User: What surface does this nanobody cover on its target, a DUF1884 domain-containing protein from Thermococcaceae?

Target: MSNKNNVSLHIIDLLTSTISELKEEGFEPDLILVGPEFKKYLSEEMIGMLKMKVYYIEELGSDAIIADSKYLGQLKKASKRISIEPLLKELEWEKVLKELPEIKEELE

Starting nanobody: QVQLQESGGGLVQAGGSLRLSCAASGRTSGILRMGWFRQAPGKEREFVAAIYWYSGSTNYADSVKGRFTISRDNAKNTVYLQMNSLKPEDTAVYYCAAQKVSSGSYSFDYWGQGTQVTVSS

Co-folded model of the target and the binder:
């Protein structure tokens, strides 16, 4: 089973939870800006289900930004920036810990 | 802020079953994962099980695989831990924990008070 498939599954949770949090704060997210590394884990099916405007932004790298475009003057409040990197790190360390159970967690 | 309240702990005979519940209240939007940890007297707290809130994807500690099942009811903001084939080694205080997307680090930052599970021989 591929780590890519697991990360893609967890992306659904990351996106859904982020949208939910913005809605709780009173926003209606309608666009997502996606970096090229983040894009690798988005399927066409996921993109279709979001029902949002999707823009690909090279400079975002591993990140995405979900935003409510109606609040241009308050984008810092009306958007959330998320990253694929913590999901990738989590899966890598779970693998290492299983194979080397005595490794201590002295991470920087 | 989210508040977590465990319930369902108690005394049960070895080989028996018990179902724990954890209700989340407060600012529950943005929950990424919920899970269960346990701590026996004199031991470090250990991971038991976790579930991703929307997809339902689960992870289990090796010591409980096949015996414990984590599930959730999004409408009630509640996660459950069904514990079957209980052993005396499962005796511990069981803690519910939650992770929200806003933390950015994917660590469990929200904790309940714990519920005691005691498995007798």
């Amino acid at each position: 089973m591929s780590n890519k498939n697991n990360v893609s599954l967890h992306i659904i949770d990351l996106l859904t939870s982020t949208i939910s949090e913005l809605k709780e704060e009173g926003f209606e997210p309608d666009l997502i800006l996606v970096g090229p590394e983040f894009k690798k884990y988005l399927s066409e099916e996921m993109i279709g289900m979001l029902k949002m405007k999707v823009y690909y932004i090279e400079e975002l790298g591993s990140d995405a930004i979900i935003a409510d475009s109606k609040y241009l003057g308050q984008l810092k409040k009306a958007s959330k920036r998320i990253s694929i990197e913590p999901l990738l790190k989590e899966l890598e360390w779970e693998k290492v810990l299983k194979e080397l159970p005595e490794i201590k967690e002295e991470l920087e | 802020q989210v508040q977590l309240q465990e319930s369902g702990g108690g005394l049960v005979q070895a080989g028996g079953s018990l179902r724990l519940s954890c209700a989340a209240s407060g600012r529950t939007s943005g929950i990424l994962r919920m899970g269960w940890f346990r701590q026996a007297p004199g031991k470090e707290r250990e991971f038991v099980a976790a579930i991703y809130w929307y997809s339902g994807s689960t992870n289990y500690a090796d010591s409980v695989k096949g015996r414990f099942t984590i599930s959730r009811d999004n409408a009630k903001n509640t996660v459950y831990l069904q514990m079957n084939s209980l052993k005396p080694e499962d005796t511990a205080v069981y803690y519910c924990a939650a992770q929200k997307v806003s933390s950015g680090s994917y660590s469990f930052d929200y904790w309940g008070q714990g519920t005691q599970v005691t498995v007798s021989s």

Expert: It covers a largely helical surface, with acidic D13, E21, E24 and E90 alongside hydrophobic L9, L14, P86 and L87. Numbering is sequential along each chain, with no antibody scheme. Every structure here, and every gain, loss or tie, is a computational estimate rather than a measurement.

User: Binder R33, in CDR1, forms a salt bridge with target E90. Does R33->K make a better or worse binder?

Expert: Neither; predicted binding stays comparable, and the parent sequence, the best so far, stands. Lysine keeps the bridge, suggesting that either long, positive side chain can serve.

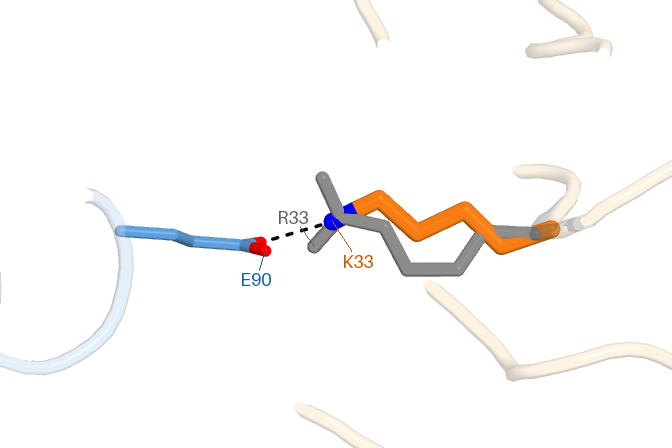
R33->K beside target E90, with the old side chain gray, the new one orange and target residues blue. In every panel, a dashed line is a polar contact in that particular model; a bond that most other predictions lack is treated as absent in the text.

User: I need a binder at least as good as the parent sequence. Does R33->H, at that same bridge, clear the bar?

Expert: No, it is predicted to fall far short, with no reliable placement on the target. Histidine is shorter and mostly uncharged, so it probably cannot sustain the bridge.

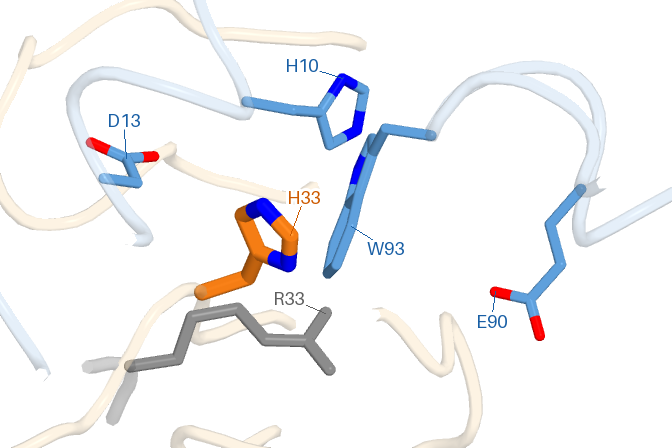
R33->H with target H10, D13, E90 and W93.

User: Binder I31, in CDR1, hydrogen-bonds through its backbone to target S17. What does I31->W do?

Expert: It impairs predicted binding and leaves the docking uncertain. A backbone bond needs no particular side chain, so the bulky ring may instead disturb the loop's shape.

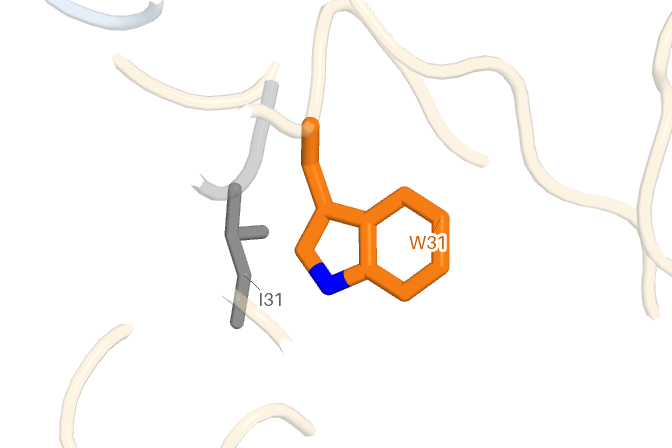
I31->W, with no target residue near enough to draw.

User: Neighboring G30 only grazes target S17, S20 and E21. Does the G30->K variant hold on as well?

Expert: No, it is expected to hold on far less well, and no dependable arrangement emerges. Despite the nearby acids, the loop may need glycine's small size or backbone freedom.

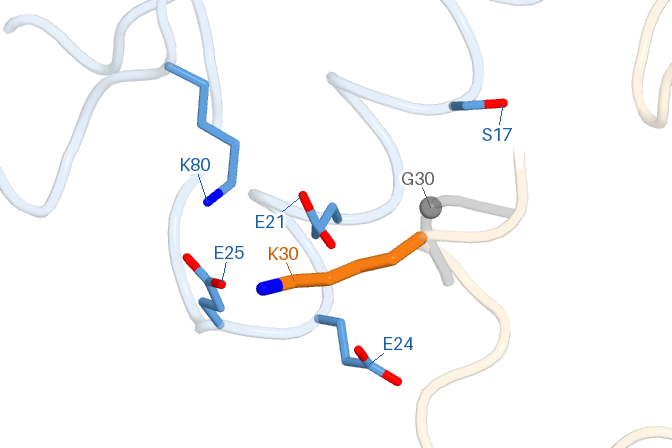
G30->K laid onto the parent's pose, near target S17, E21, E24 and E25.

User: Binder Y54, in CDR2, rests against target T16 and S17, with a backbone hydrogen bond to D13. Is Y54->R an upgrade?

Expert: No, it is a predicted sideways move and is not kept. Arginine preserves those contacts and adds hydrogen bonds to S17 and S20, apparently without net benefit.

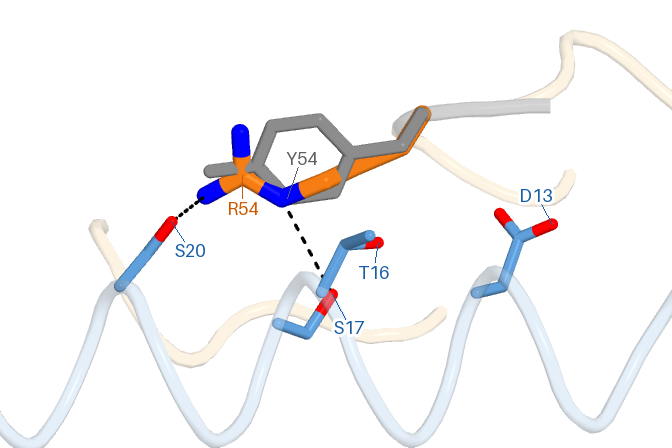
Y54->R with target D13, T16, S17 and S20.

User: Binder S55, in CDR2, touches target L9 and hydrogen-bonds to D13 through both backbone and side chain. Is S55->V better or worse?

Expert: Worse, by prediction, with no trustworthy binding geometry. Valine lacks the hydroxyl that suits D13, and its branching may crowd the turn.

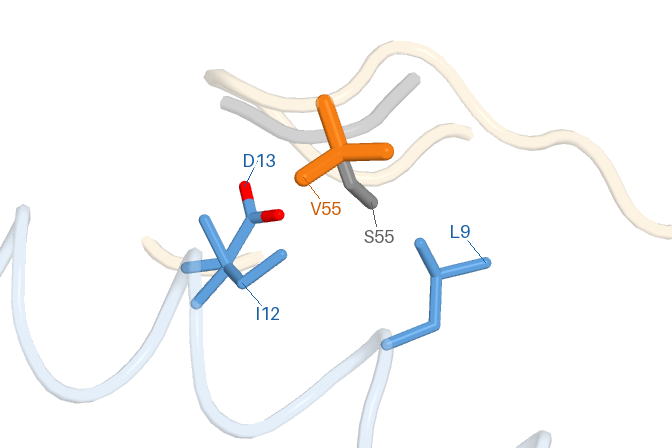
S55->V with target L9, I12 and D13.

User: Binder Y106, in CDR3, lies against target L14, P86 and L87 and hydrogen-bonds to the S83 backbone. Does Y106->W at least match the parent sequence?

Expert: Yes, it surpasses it in predicted binding and becomes the new parent sequence. Tryptophan gives up the S83 bond but keeps the hydrophobic contacts, which its broader ring probably covers better. Binder K100 and S102 also gain a salt bridge and a hydrogen bond, respectively, to target E21.

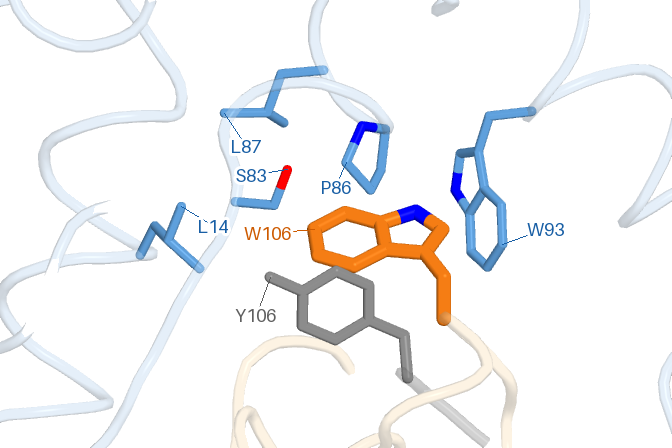
Y106->W with target L14, S83, P86 and L87.

User: Binder V101, also in CDR3, now sits against target S17 and T18. Explain what V101->L does.

Expert: It severely impairs computed binding, and the nanobody's position becomes uncertain. The space against this helix may be too tight for a longer side chain.

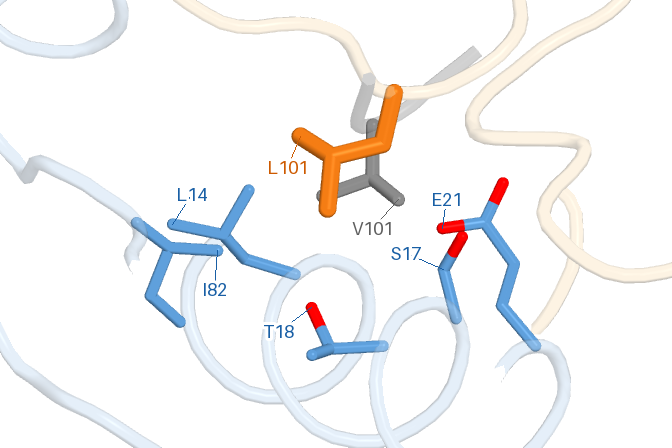
V101->L with target L14, S17, T18 and E21.

User: Binder Y52, in CDR2, leans on target H10 and D13. Is the grip as good with Y52->G?

Expert: No, the modelled grip is weaker. Glycine scarcely reaches D13, the nanobody shifts, and binder R27, S29 and K100 lose contacts with target E24, S20 and E21, respectively. The ring likely helps seat the whole binder.

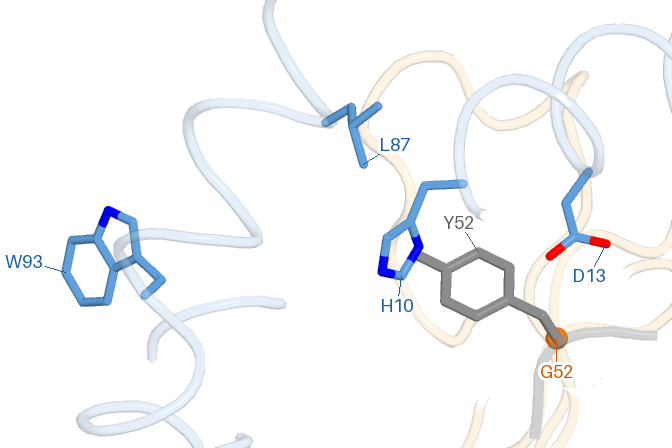
Y52->G with target H10, D13, L87 and W93.

User: Is Y52->H, at that same contact with H10 and D13, an upgrade?

Expert: No, it is a large predicted downgrade, without a convincing docked structure. A smaller, more polar ring may fit poorly, though size alone cannot explain why it fares worse than glycine.

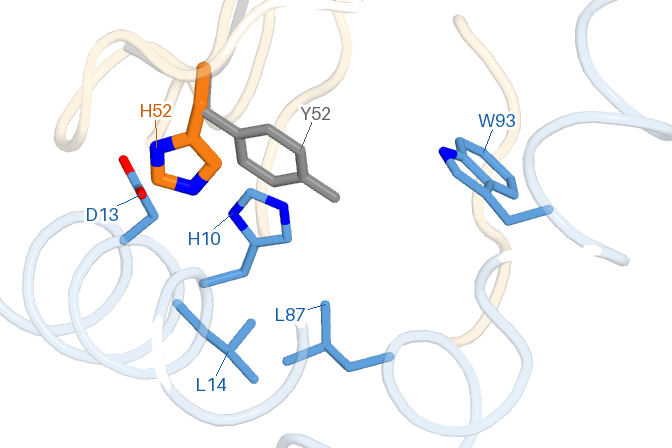
Y52->H laid onto the parent's pose, near target H10, D13, L14 and L87.

User: Back at binder Y54, which touches target D13, T16 and S17, does Y54->L make a better or worse binder?

Expert: A worse one, the predictions say. Leucine retains only the T16 contact, and binder S29 loses its hydrogen bond to target S20. Losing the backbone bond to D13 may be the main cost.

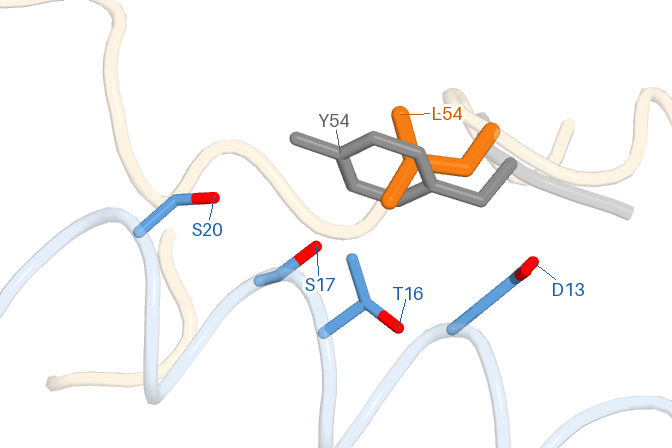
Y54->L with target D13, T16, S17 and S20.

User: Binder F108, in CDR3, has no lasting target contact. Does F108->Y clear the bar?

Expert: Yes, it matches the parent sequence in predicted binding, without replacing it. Tyrosine makes no consistent contact either, so its hydroxyl seems to add nothing.

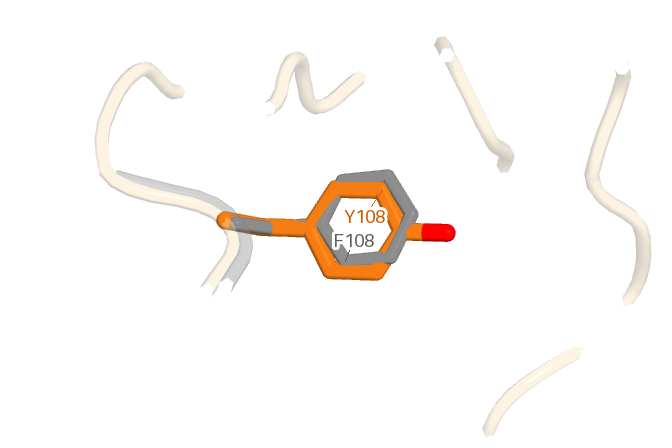
F108->Y, with the old binder laid onto the new pose and no target residue near enough to draw.

User: Binder S29, in CDR1, touches and hydrogen-bonds to target S20 and E24. What does S29->G do?

Expert: It enhances predicted binding and joins the parent sequence. The backbones of G29 and binder T28 now hydrogen-bond to E24, while binder Y54 bonds to S20. Glycine probably lets the loop turn its backbone toward the acid.

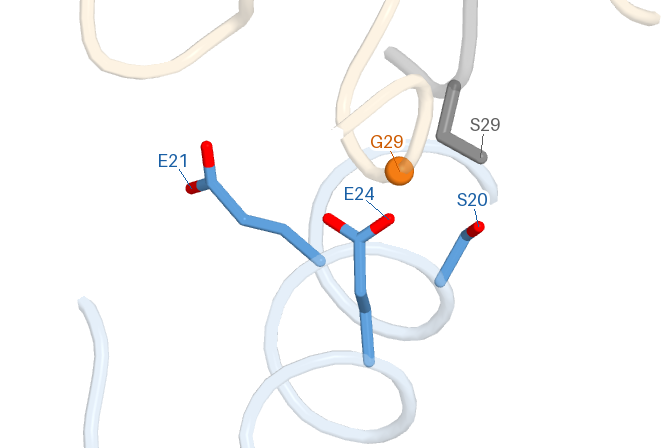
S29->G with target S20, E21 and E24.

User: With binder Y54 now touching target S20 as well as D13, T16 and S17, does Y54->D hold on as well?

Expert: No, its computed hold is far weaker. The backbone bond to D13 survives, but the S17 and S20 contacts go, and aspartate puts negative charge beside D13. Repulsion is the likely problem.

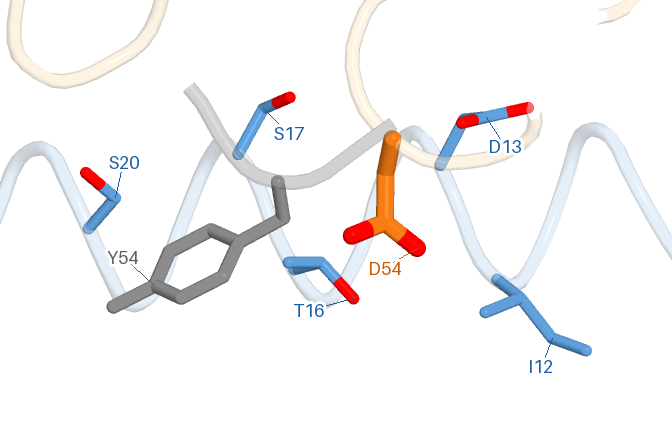
Y54->D with target D13, T16, S17 and S20.

User: Binder Y52 still rests on target H10 and D13. Is Y52->W an upgrade?

Expert: Yes, it is a predicted upgrade and is carried forward. Tryptophan keeps both contacts and reaches target L87, while binder V101 gains contact with target T18. The larger ring plausibly links the H10 helix to the hydrophobic patch.

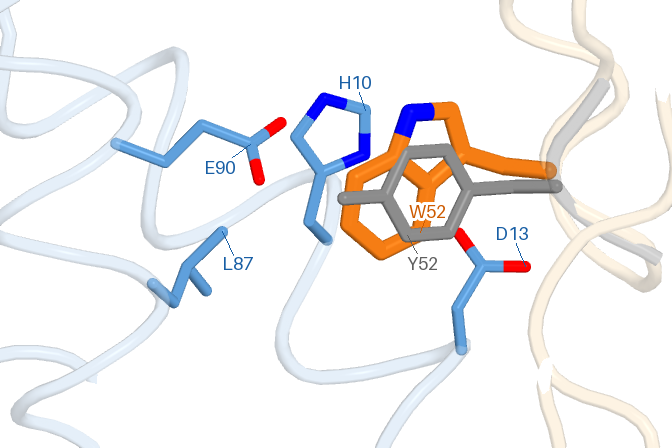
Y52->W with target H10, D13, L87 and E90.

User: Starting from that tryptophan, which spans target H10, D13 and L87, is W52->F better or worse?

Expert: Much worse, as modelled. Phenylalanine keeps H10 and D13 but misses L87, and binder framework residue D62 loses its salt bridge to target K104. An aromatic ring alone seems insufficient without tryptophan's reach.

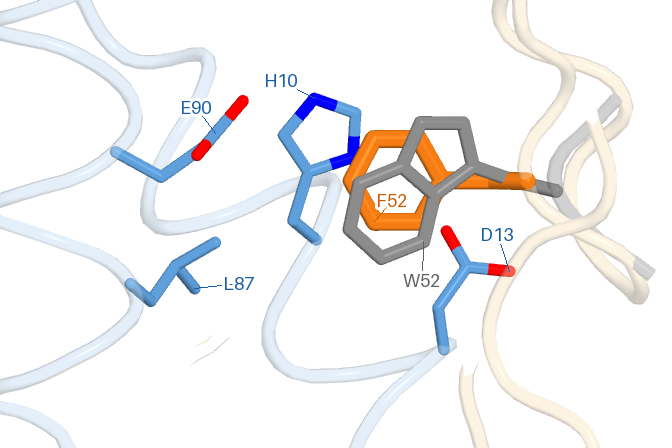
W52->F with target H10, D13, L87 and E90.

User: Binder S57, in CDR2, now just brushes target L9 and H10. Is S57->T at least as good?

Expert: Yes, it is predicted to tie, so the parent sequence stays. Threonine settles against H10 and binder W106 picks up target L14, but binder S55 loses L9, perhaps an even trade.

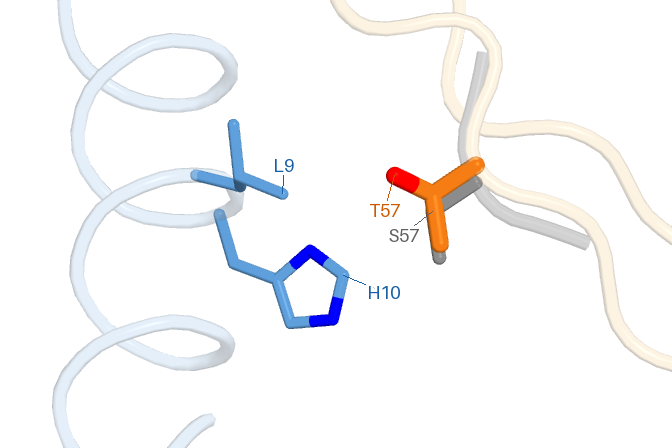
S57->T with target L9 and H10.

User: Binder Y54 currently contacts target T16 and S17, with its backbone bonded to D13. Explain what Y54->V does.

Expert: It leaves predicted binding about unchanged and is not adopted. Valine loses S17 but sits against D13 and T16, while binder K100 and V101 gain contacts with target E21. Unlike leucine, it keeps the backbone bond, which may explain why it is tolerated.

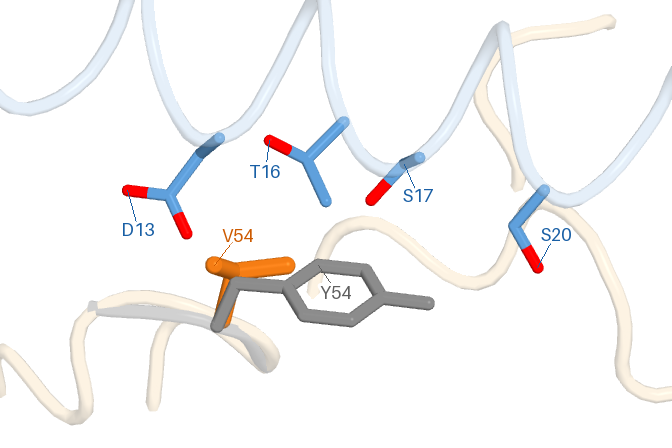
Y54->V with target D13, T16, S17 and S20.

User: Which design comes out best overall?

Expert: The one with S29->G + Y52->W + Y106->W, predicted to bind far better than the start, with a confidently modelled interface.

Its sequence is: QVQLQESGGGLVQAGGSLRLSCAASGRTGGILRMGWFRQAPGKEREFVAAIWWYSGSTNYADSVKGRFTISRDNAKNTVYLQMNSLKPEDTAVYYCAAQKVSSGSWSFDYWGQGTQVTVSS

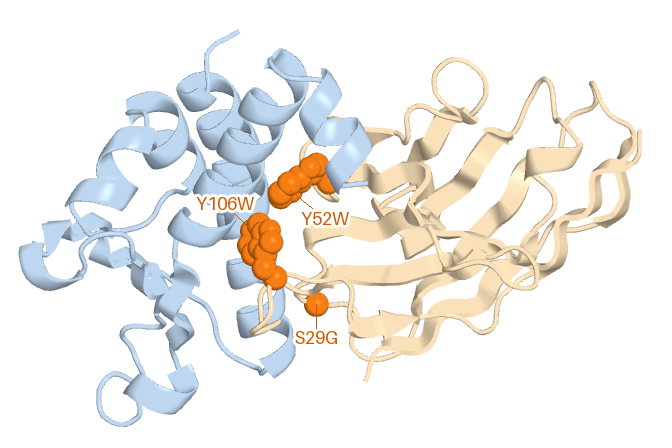
The final complex, with the target pale blue, the binder pale orange and the changed side chains as orange spheres.

User: What does this target want from a binder?

Expert: The predictions favor large aromatic surfaces around target L87: tryptophan at binder position 52, also covering H10 and D13, and at 106, also covering P86 and hydrogen-bonding to E90.

The target's acids favor well-placed partners: arginine or lysine at binder 33 for E90, serine at 55 for D13, and glycine at 29, where the backbone meets E24. Binder 54 accepts tyrosine, arginine or valine, all of which keep the backbone bond to D13.

The predictions argue against extra bulk at binder G30, I31 and V101, histidine at 33, smaller residues at 52, valine at 55, and leucine or especially negative charge at 54.